# Fitting a minibinder to a bacterial methyltransferase domain

How does a small helical protein grip a surface where oily side chains sit beside charged ones? Covering a nonpolar group is usually favorable, but covering a charge strips away water that the binder must somehow replace. Our target, a bacterial methyltransferase type 11 domain-containing protein, poses this problem across a patch of helices and loops.

The target sequence is: MKLHLGSGKRFIPDFVHVDLATFPHIDYVQDIRKLTNFKTNSVTLIYACQVLEYFDREEIPEVLKEWKRVLKSKGILRLSVPNFEIICKLYQAGFRLDYFLGTLYGKWTVPNQTIYHKTTFDEQSLTAVLKTAGFKNIAKWDWRKTEHAAIDDYSQAYWPHMDKEKGILMNLNMQGTKP

The starting minibinder is: MKLIVAGLELDLDSDLVYELTKAILESEGMENAEAVRHYVKVLIAKNGESSAEIRSYGRLIDRVIDEILSQ

The predicted pose of the binder on its target:
């Protein structure tokens, strides 16, 4: 079983979709921080794109503990989040702050509220969070080599203008393995 | 700073940044100057590890394009 957490409108074939949204393809309408409908050691892959940065930094260890609980031994947690190091490099090259406000704040409007990113990551800090949660084999992943490569999402977000050939990937794609 | 072009690793310096920026702008056309400016700066950002180097080359790219457009 493979989970797509926080999927929203996106559908990945052969994944179980879990979101608070009620799109027709959502298999479980629930809070993704608590996977109570899923047994311990039952999942081979968790994919979460543009999810982790919406949690309070202090609650992330408990969320990762719960996600790790449902993973099988050798199961993969695959993450994609905005990459603060890339934002910094582009800023140093002369791009104005206004280009990055969307990436930094992550404004999202739902029917009765506006939500924003609550934290940010670079490679070092995301590695540390995954290591502290007890994941091993922590590494970057190549979206082109995944079973979900055909489904366009922020794990494939290139600057400028989504140019996947000449642009720079704006998201940090990292994964870890449950021992 | 190292730049990878067509699988080859190049040592980047100010003269190469100047000539590369000029060549790309001439190839793409002057009407595309803002797009060229952005893509060449992205190329520097992708391959740079030093903030000072990235900033210096970003400024050089702006100067080269602005000089060409003013002619």
């Amino acid at each position: 079983m493979k989970l797509h957490l926080g999927s929203g409108k996106r559908f990945i074939p052969d994944f179980v979709h879990v979101d608070l949204a009620t799109f027709p393809h959502i298999d479980y309408v629930q809070d993704i921080r608590k996977l109570t409908n899923f047994k311990t050691n039952s999942v081979t892959l968790i994919y979460a794109c543009q999810v982790l940065e919406y949690f309070d930094r202090e609650e992330i260890p408990e969320v990762l503990k719960e996600w790790k609980r449902v993973l099988k031994s050798k199961g993969i947690l695959r993450l994609s989040v905005p990459n603060f190091e890339i934002i910094c490099k582009l800023y140093q090259a002369g791009f104005r702050l206004d280009y990055f406000l969307g990436t930094l704040y992550g404004k999202w409007t739902v029917p009765n509220q506006t939500i924003y990113h609550k934290t940010t990551f670079d490679e070092q800090s995301l590695t540390a969070v995954l290591k502290t949660a007890g994941f091993k084999n922590i590494a970057k992943w190549d979206w082109r080599k995944t079973e979900h490569a055909a489904i366009d999402d922020y794990s494939q977000a290139y600057w400028p203008h989504m140019d996947k050939e000449k642009g720079i990937l704006m998201n940090l794609n990292m994964q870890g393995t449950k021992p | 700073m190292k730049l990878i072009v067509a699988g080859l690793e190049l040592d980047l310096d100010s003269d190469l940044v100047y000539e590369l920026t000029k060549a790309i702008l001439e190839s793409e056309g002057m009407e595309n100057a803002e797009a060229v400016r952005h893509y060449v700066k992205v190329l520097i950002a992708k391959n740079g590890e030093s903030s000072a180097e990235i900033r210096s080359y970003g400024r050089l790219i702006d100067r080269v394009i602005d000089e060409i457009l003013s002619q």

The binder has 71 residues and meets the target through its second and third helices. Every residue named here with a higher number belongs to the target. All structures and changes in binding come from computation, and none from measurement. Each trial mutates the running best, initially the starting design.

## 1. Positions 42, 45, 51 and 54

This trial combines V to L at position 42, A to S at 45, S to D at 51 and I to E at 54. The binder's V42 rests against the target's F95, W159, G167 and I168, while A45 meets K89 and L90, S51 meets Q92, and I54 meets Q92 and A93. Is this combination bad news for binding?

Yes, predicted binding suffers, and no reliable pose emerges. Making nonpolar contacts polar may be costly, but no single mutation can be blamed.

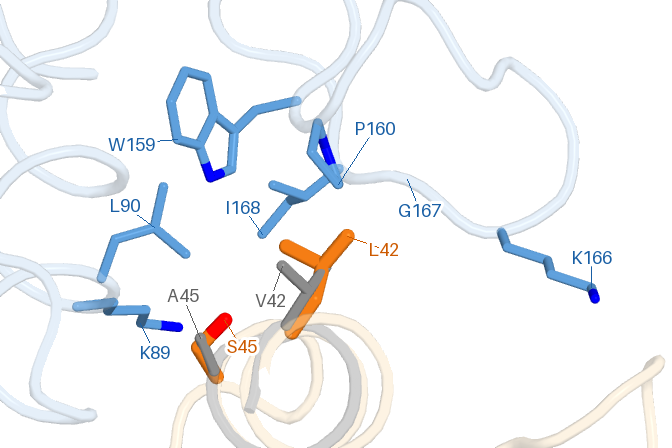
V to L at 42 and A to S at 45 are overlaid on the earlier pose, with old side chains gray, new ones orange, and target residues including L90 and W159 blue. These views use one predicted model apiece and draw its polar contacts as dashes; the text goes by what most predictions agree on, which may be fewer bonds.

## 2. Positions 39, 42, 46 and 54

Here the mutations are Y to F at position 39, V to R at 42, K to I at 46 and I to E at 54. Y39 touches P160, D163 and K166 and hydrogen-bonds to D163. K46 touches I168 and hydrogen-bonds to the G167 backbone, while V42 and I54 sit as before. True or false: this variant is predicted to bind less tightly than the running best.

True, and its placement is uncertain. Removing hydrogen-bonding groups and putting charges into nonpolar contacts could both contribute.

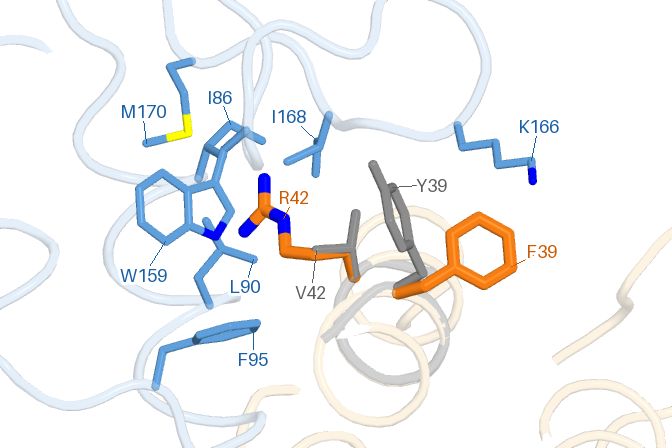
V to R at 42 and Y to F at 39 are overlaid on the earlier pose near target F95, W159 and K166.

## 3. Position 38

H38, on helix 2, lies against the target's aromatic F95 and Y99. Is H to E at position 38 an upgrade?

No, it is a predicted downgrade, with no dependable pose. A carboxylate probably suits these aromatic neighbors less well than a ring does.

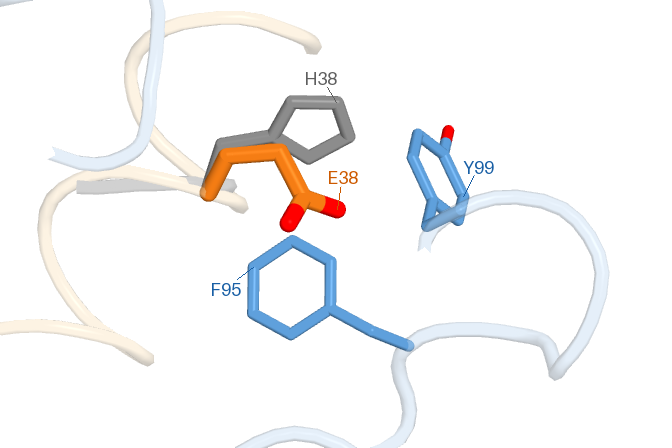
H to E at 38 is overlaid on the earlier pose beside target F95 and Y99.

## 4. Position 58

G58, on helix 3, only grazes the target's A93. Is binding impaired by G to W at position 58?

Yes, modelled binding is impaired, and the complex has no clear arrangement. Where glycine already reaches the target, there may be no room for tryptophan.

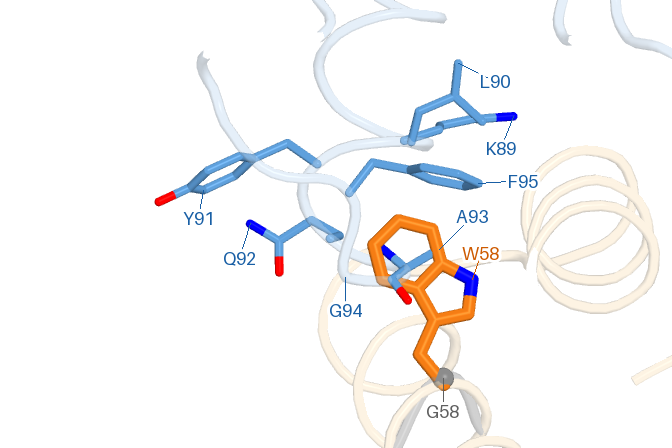
G to W at 58 is overlaid on the earlier pose near target Q92, A93 and G94.

## 5. Position 45

The methyl group of A45, on helix 2, meets the target's K89 and L90. True or false: with A to D at position 45, the binder is no longer expected to bind as well.

True, predicted binding weakens, and the binder cannot be placed with confidence. Although lysine offers an opposite charge, the cost of dehydrating aspartate beside leucine may outweigh that attraction.

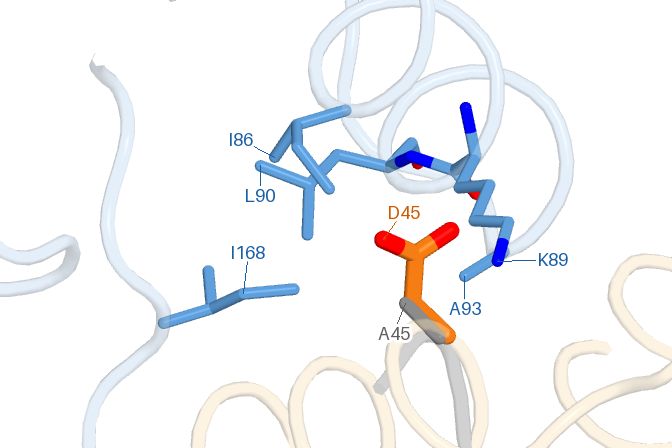
A to D at 45 is overlaid on the earlier pose near target K89 and L90.

## 6. Position 46

K46, on helix 2, hydrogen-bonds to the target's G167 backbone and leans on I168. Is K to Y at position 46 bad news?

Yes, computed binding suffers, leaving no trustworthy pose. Flexible lysine can lie along a nonpolar neighbor while reaching a backbone carbonyl, which a rigid ring may be unable to do.

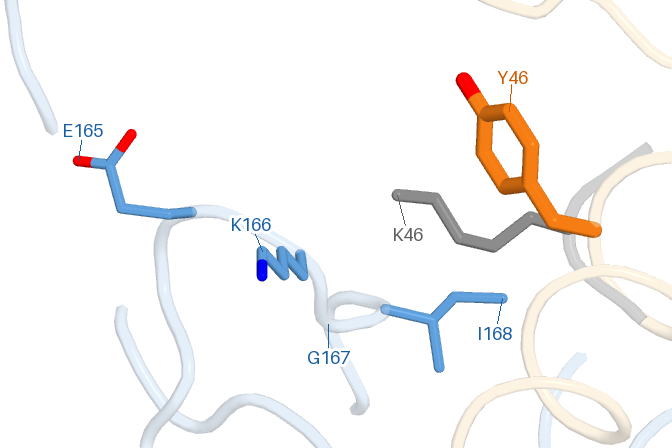
K to Y at 46 is shown with target E165, K166, G167 and I168.

## 7. Position 41

K41, also on helix 2, lies against the target's A93 and F95. True or false: the variant with K to F at position 41 is predicted to bind less tightly.

True, and its docking is unresolved. Nonpolar neighbors do not guarantee room for a ring, and lysine's slender chain may simply fit better.

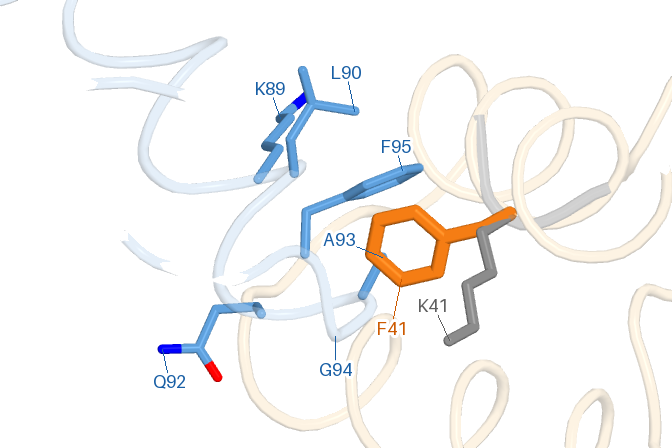
K to F at 41 is overlaid on the earlier pose near target A93 and F95.

## 8. Positions 38, 42, 45 and 54

This trial makes H to F at position 38, V to Y at 42, A to D at 45 and I to Y at 54. H38 and V42 share the target's F95, A45 meets K89 and L90, and I54 meets Q92 and A93. Is the set an upgrade?

No, it is a computed downgrade without a credible pose. D45 is unfavorable alone in trial 5, so we learn little about the aromatic replacements.

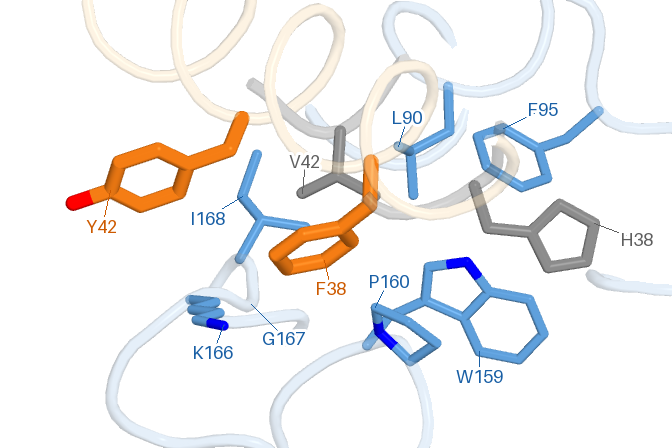
V to Y at 42 and H to F at 38 are overlaid on the earlier pose near target F95 and W159.

## 9. Position 45

A45 touches the target's K89 and L90. Is binding impaired by A to V at position 45?

Not at all: predicted binding is enhanced, and V45 joins the running best. Valine keeps the same partners, and its extra methyl groups probably fill the space against leucine and lysine's hydrocarbon stem more fully. The gain comes even though the binder's G48 backbone loses its hydrogen bond to K89 and S51 loses its packing against Q92.

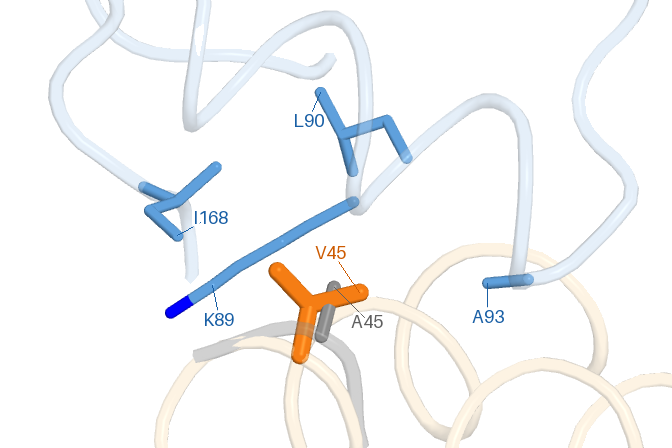
A to V at 45 is shown with target K89, L90, A93 and I168.

## 10. Position 42

In the new running best, V42 on helix 2 touches F95, G167 and I168. True or false: with V to I at position 42, the binder is no longer expected to bind as well.

False; it is predicted to bind about as well, and valine stays. Isoleucine touches F95, W159 and P160, while Y39 stops packing against D163. This looks like an even exchange of contacts.

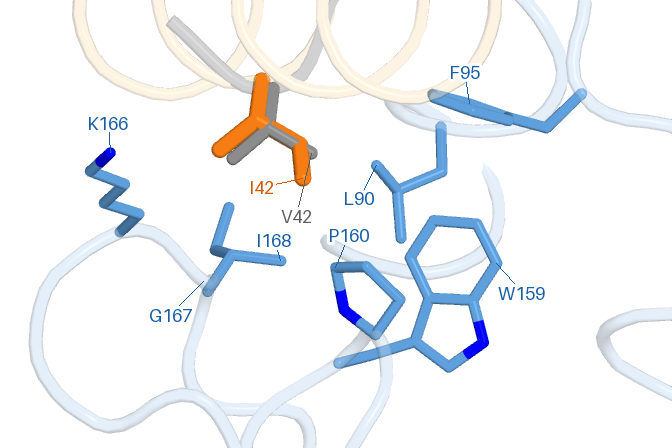
V to I at 42 is shown with target F95, W159, P160 and I168.

## 11. Position 28

E28, on helix 1, has no lasting contact with the target. Is E to V at position 28 bad news?

No, the prediction is neutral, and the mutation is not kept. Valine also makes no steady contact, which may explain why losing the charge matters so little.

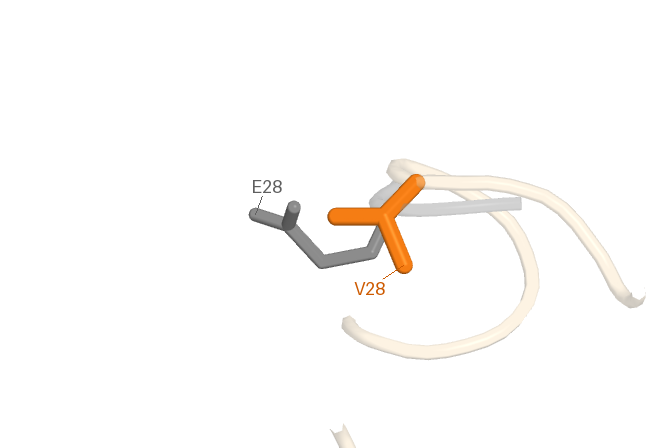
E to V at 28 is shown with no target residue close enough to draw.

## 12. Position 41

K41 now hydrogen-bonds to the target's A93 backbone as well as touching A93 and F95. True or false: the variant with K to Y at position 41 is predicted to bind less tightly.

True, and by a wide margin, with no convincing pose. Together with phenylalanine in trial 7, this suggests that a ring, even one bearing a hydroxyl, cannot reproduce lysine's fit and reach.

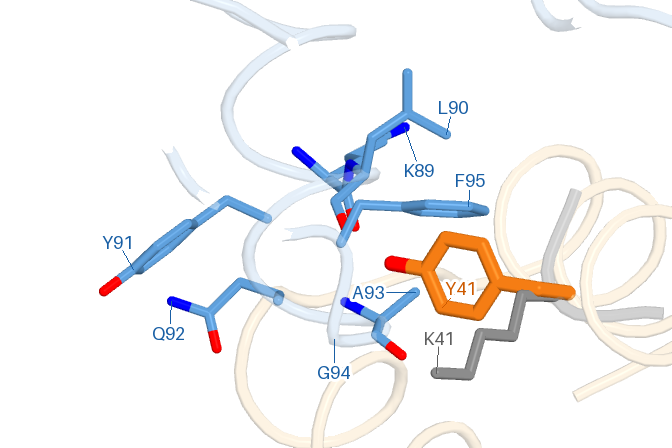
K to Y at 41 is overlaid on the earlier pose near target A93, G94 and F95.

## 13. Position 42

V42 still sits against F95, G167 and I168. Is V to L at position 42 an upgrade?

No, it is a predicted downgrade. Leucine touches F95 and W159, and G48 regains its backbone hydrogen bond to K89, but Y39 loses P160 and D163, hydrogen bond included. Leucine branches farther from the backbone than valine or isoleucine, and that shape may shift the helix enough to disturb Y39.

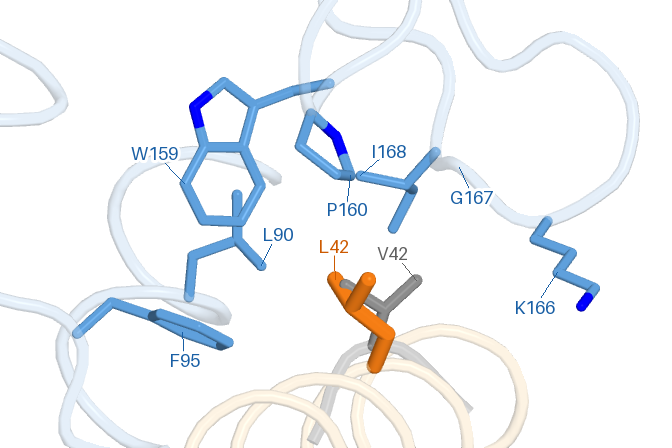
V to L at 42 is shown with target F95, W159 and P160.

## 14. Position 39

Y39, on helix 2, lies along the target's loop residues P160, D163 and K166, hydrogen-bonding to D163. Is binding impaired by Y to V at position 39?

Yes, computed binding is impaired. Valine holds no steady contact with the target, probably because it is too short to reach the loop and has no hydroxyl to offer.

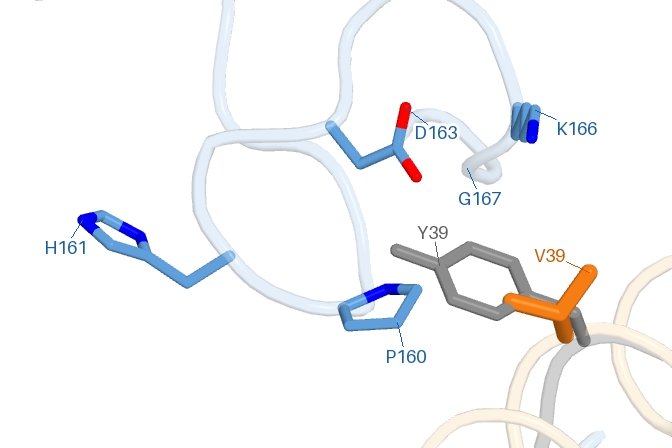
Y to V at 39 is shown with target P160, D163 and K166.

## 15. Position 48

G48, in the loop between binder helices 2 and 3, just brushes K89. True or false: with G to A at position 48, the binder is no longer expected to bind as well.

False; predicted binding is roughly equal, so the running best stands. Alanine makes no lasting target contact. H38 gains packing and a hydrogen bond with Y99, but these bring no clear overall benefit.

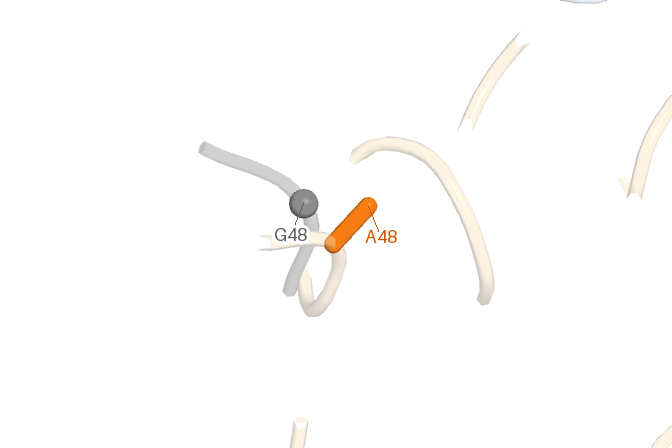
G to A at 48 is shown with no target residue close enough to draw.

## 16. Positions 38, 42, 48 and 55

This trial combines H to W at position 38, V to I at 42, G to A at 48 and R to Q at 55. H38 touches F95, and V42 touches F95, G167 and I168. G48 grazes K89, and R55 on helix 3 grazes Q92. Is the combination bad news?

No, good news: predicted binding rises, and all four mutations are carried forward. W38 spans F95, Y99, W159 and P160, I42 meets G167 and I168, and Q55 settles against Q92, while A48 has no steady partner. Tryptophan's broad ring is a plausible contributor, especially as I42 and A48 are each neutral alone, but no trial isolates it.

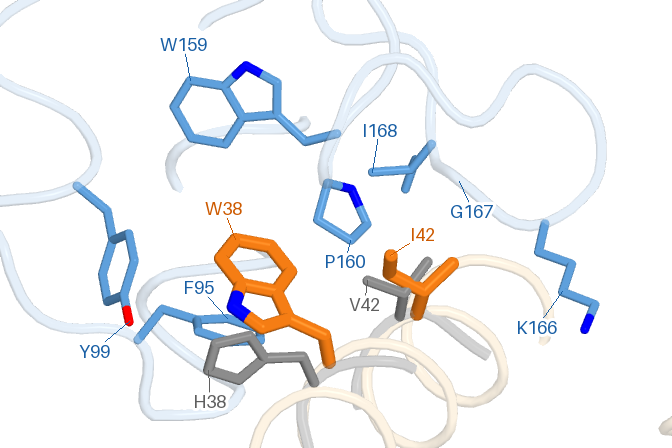
V to I at 42 and H to W at 38 are shown with target F95, Y99, W159 and P160.

## 17. Position 20

L20, on helix 1, has no persistent target contact. True or false: the variant with L to A at position 20 is predicted to bind less tightly.

False; it is predicted to bind more tightly, and A20 enters the running best. Alanine does not engage the target either. Elsewhere, I42 trades I168 for W159, and Y39 stops packing against D163. The helices may settle differently, but the contacts do not explain the gain.

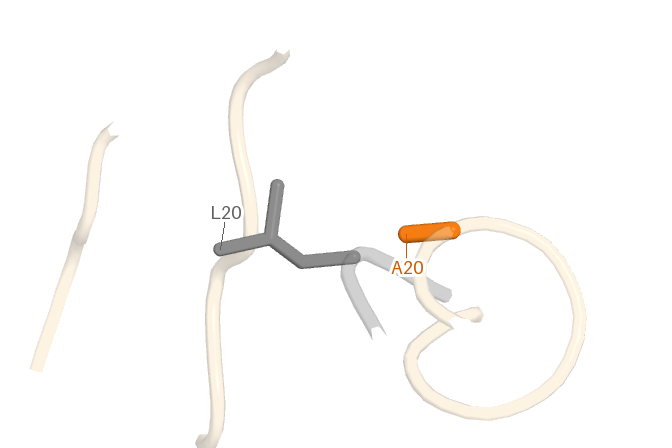
L to A at 20 is shown with the old binder overlaid on the new pose and no target residue close enough to draw.

## 18. Positions 38, 39, 45 and 55

The mutations are W to Q at position 38, Y to T at 39, V to A at 45 and Q to R at 55. W38 covers F95, Y99, W159 and P160, while Y39 touches P160 and K166 and hydrogen-bonds to D163. V45 meets K89, L90 and I168, and Q55 meets Q92. Is this set an upgrade?

No, it is a large predicted downgrade. Q38 keeps F95 and Y99, hydrogen-bonding to the latter, but T39 only skims P160 and A45 retains just K89. R55 still meets Q92. I42 picks up F95 and I168, while K41 loses its hydrogen bond to A93. Smaller side chains along helix 2 probably leave the site poorly covered, though their individual effects cannot be separated.

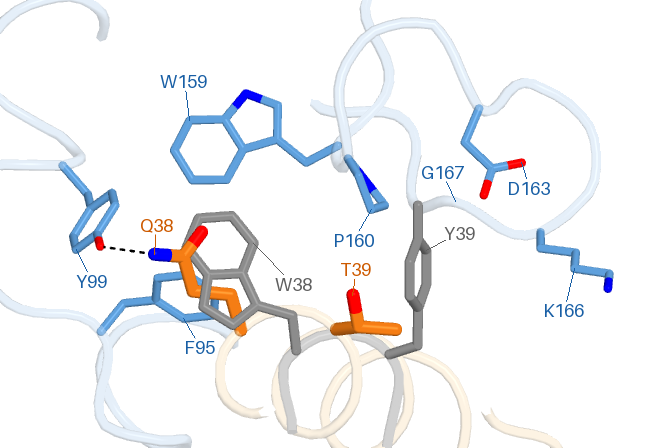
W to Q at 38 and Y to T at 39 are shown with target F95, Y99, P160 and D163.

## What this target wants

The best design comes from trial 17 and is predicted to bind far better than the start. It carries A20, W38, I42, V45, A48 and Q55.

Its sequence is: MKLIVAGLELDLDSDLVYEATKAILESEGMENAEAVRWYVKILIVKNAESSAEIQSYGRLIDRVIDEILSQ

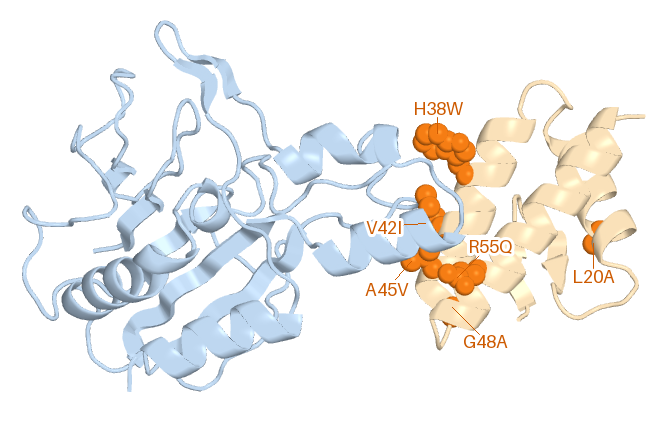
The final complex shows the target in pale blue, the binder in pale orange, and side chains that differ from the start as orange spheres.

The predictions favor a closely fitted nonpolar face on binder helix 2. Valine at 45 suits the target's K89, L90 and I168, and valine or isoleucine serves better than leucine at 42. Tryptophan at 38 covers the aromatic patch, although its support comes only from combined mutations.

Around that face, they favor side chains that both pack and hydrogen-bond: Y39 reaching the target's D163, and K41 and K46 reaching the backbones of A93 and G167. On helix 3, I54 rests on K89, Q92 and A93, while S51 and Q55 engage Q92, though none is tested alone. Alanine at 20 helps predicted binding without a direct contact.

They disfavor acidic residues at 38 and 45, aromatic rings in place of the lysines at 41 and 46, a short side chain at 39, and tryptophan at 58.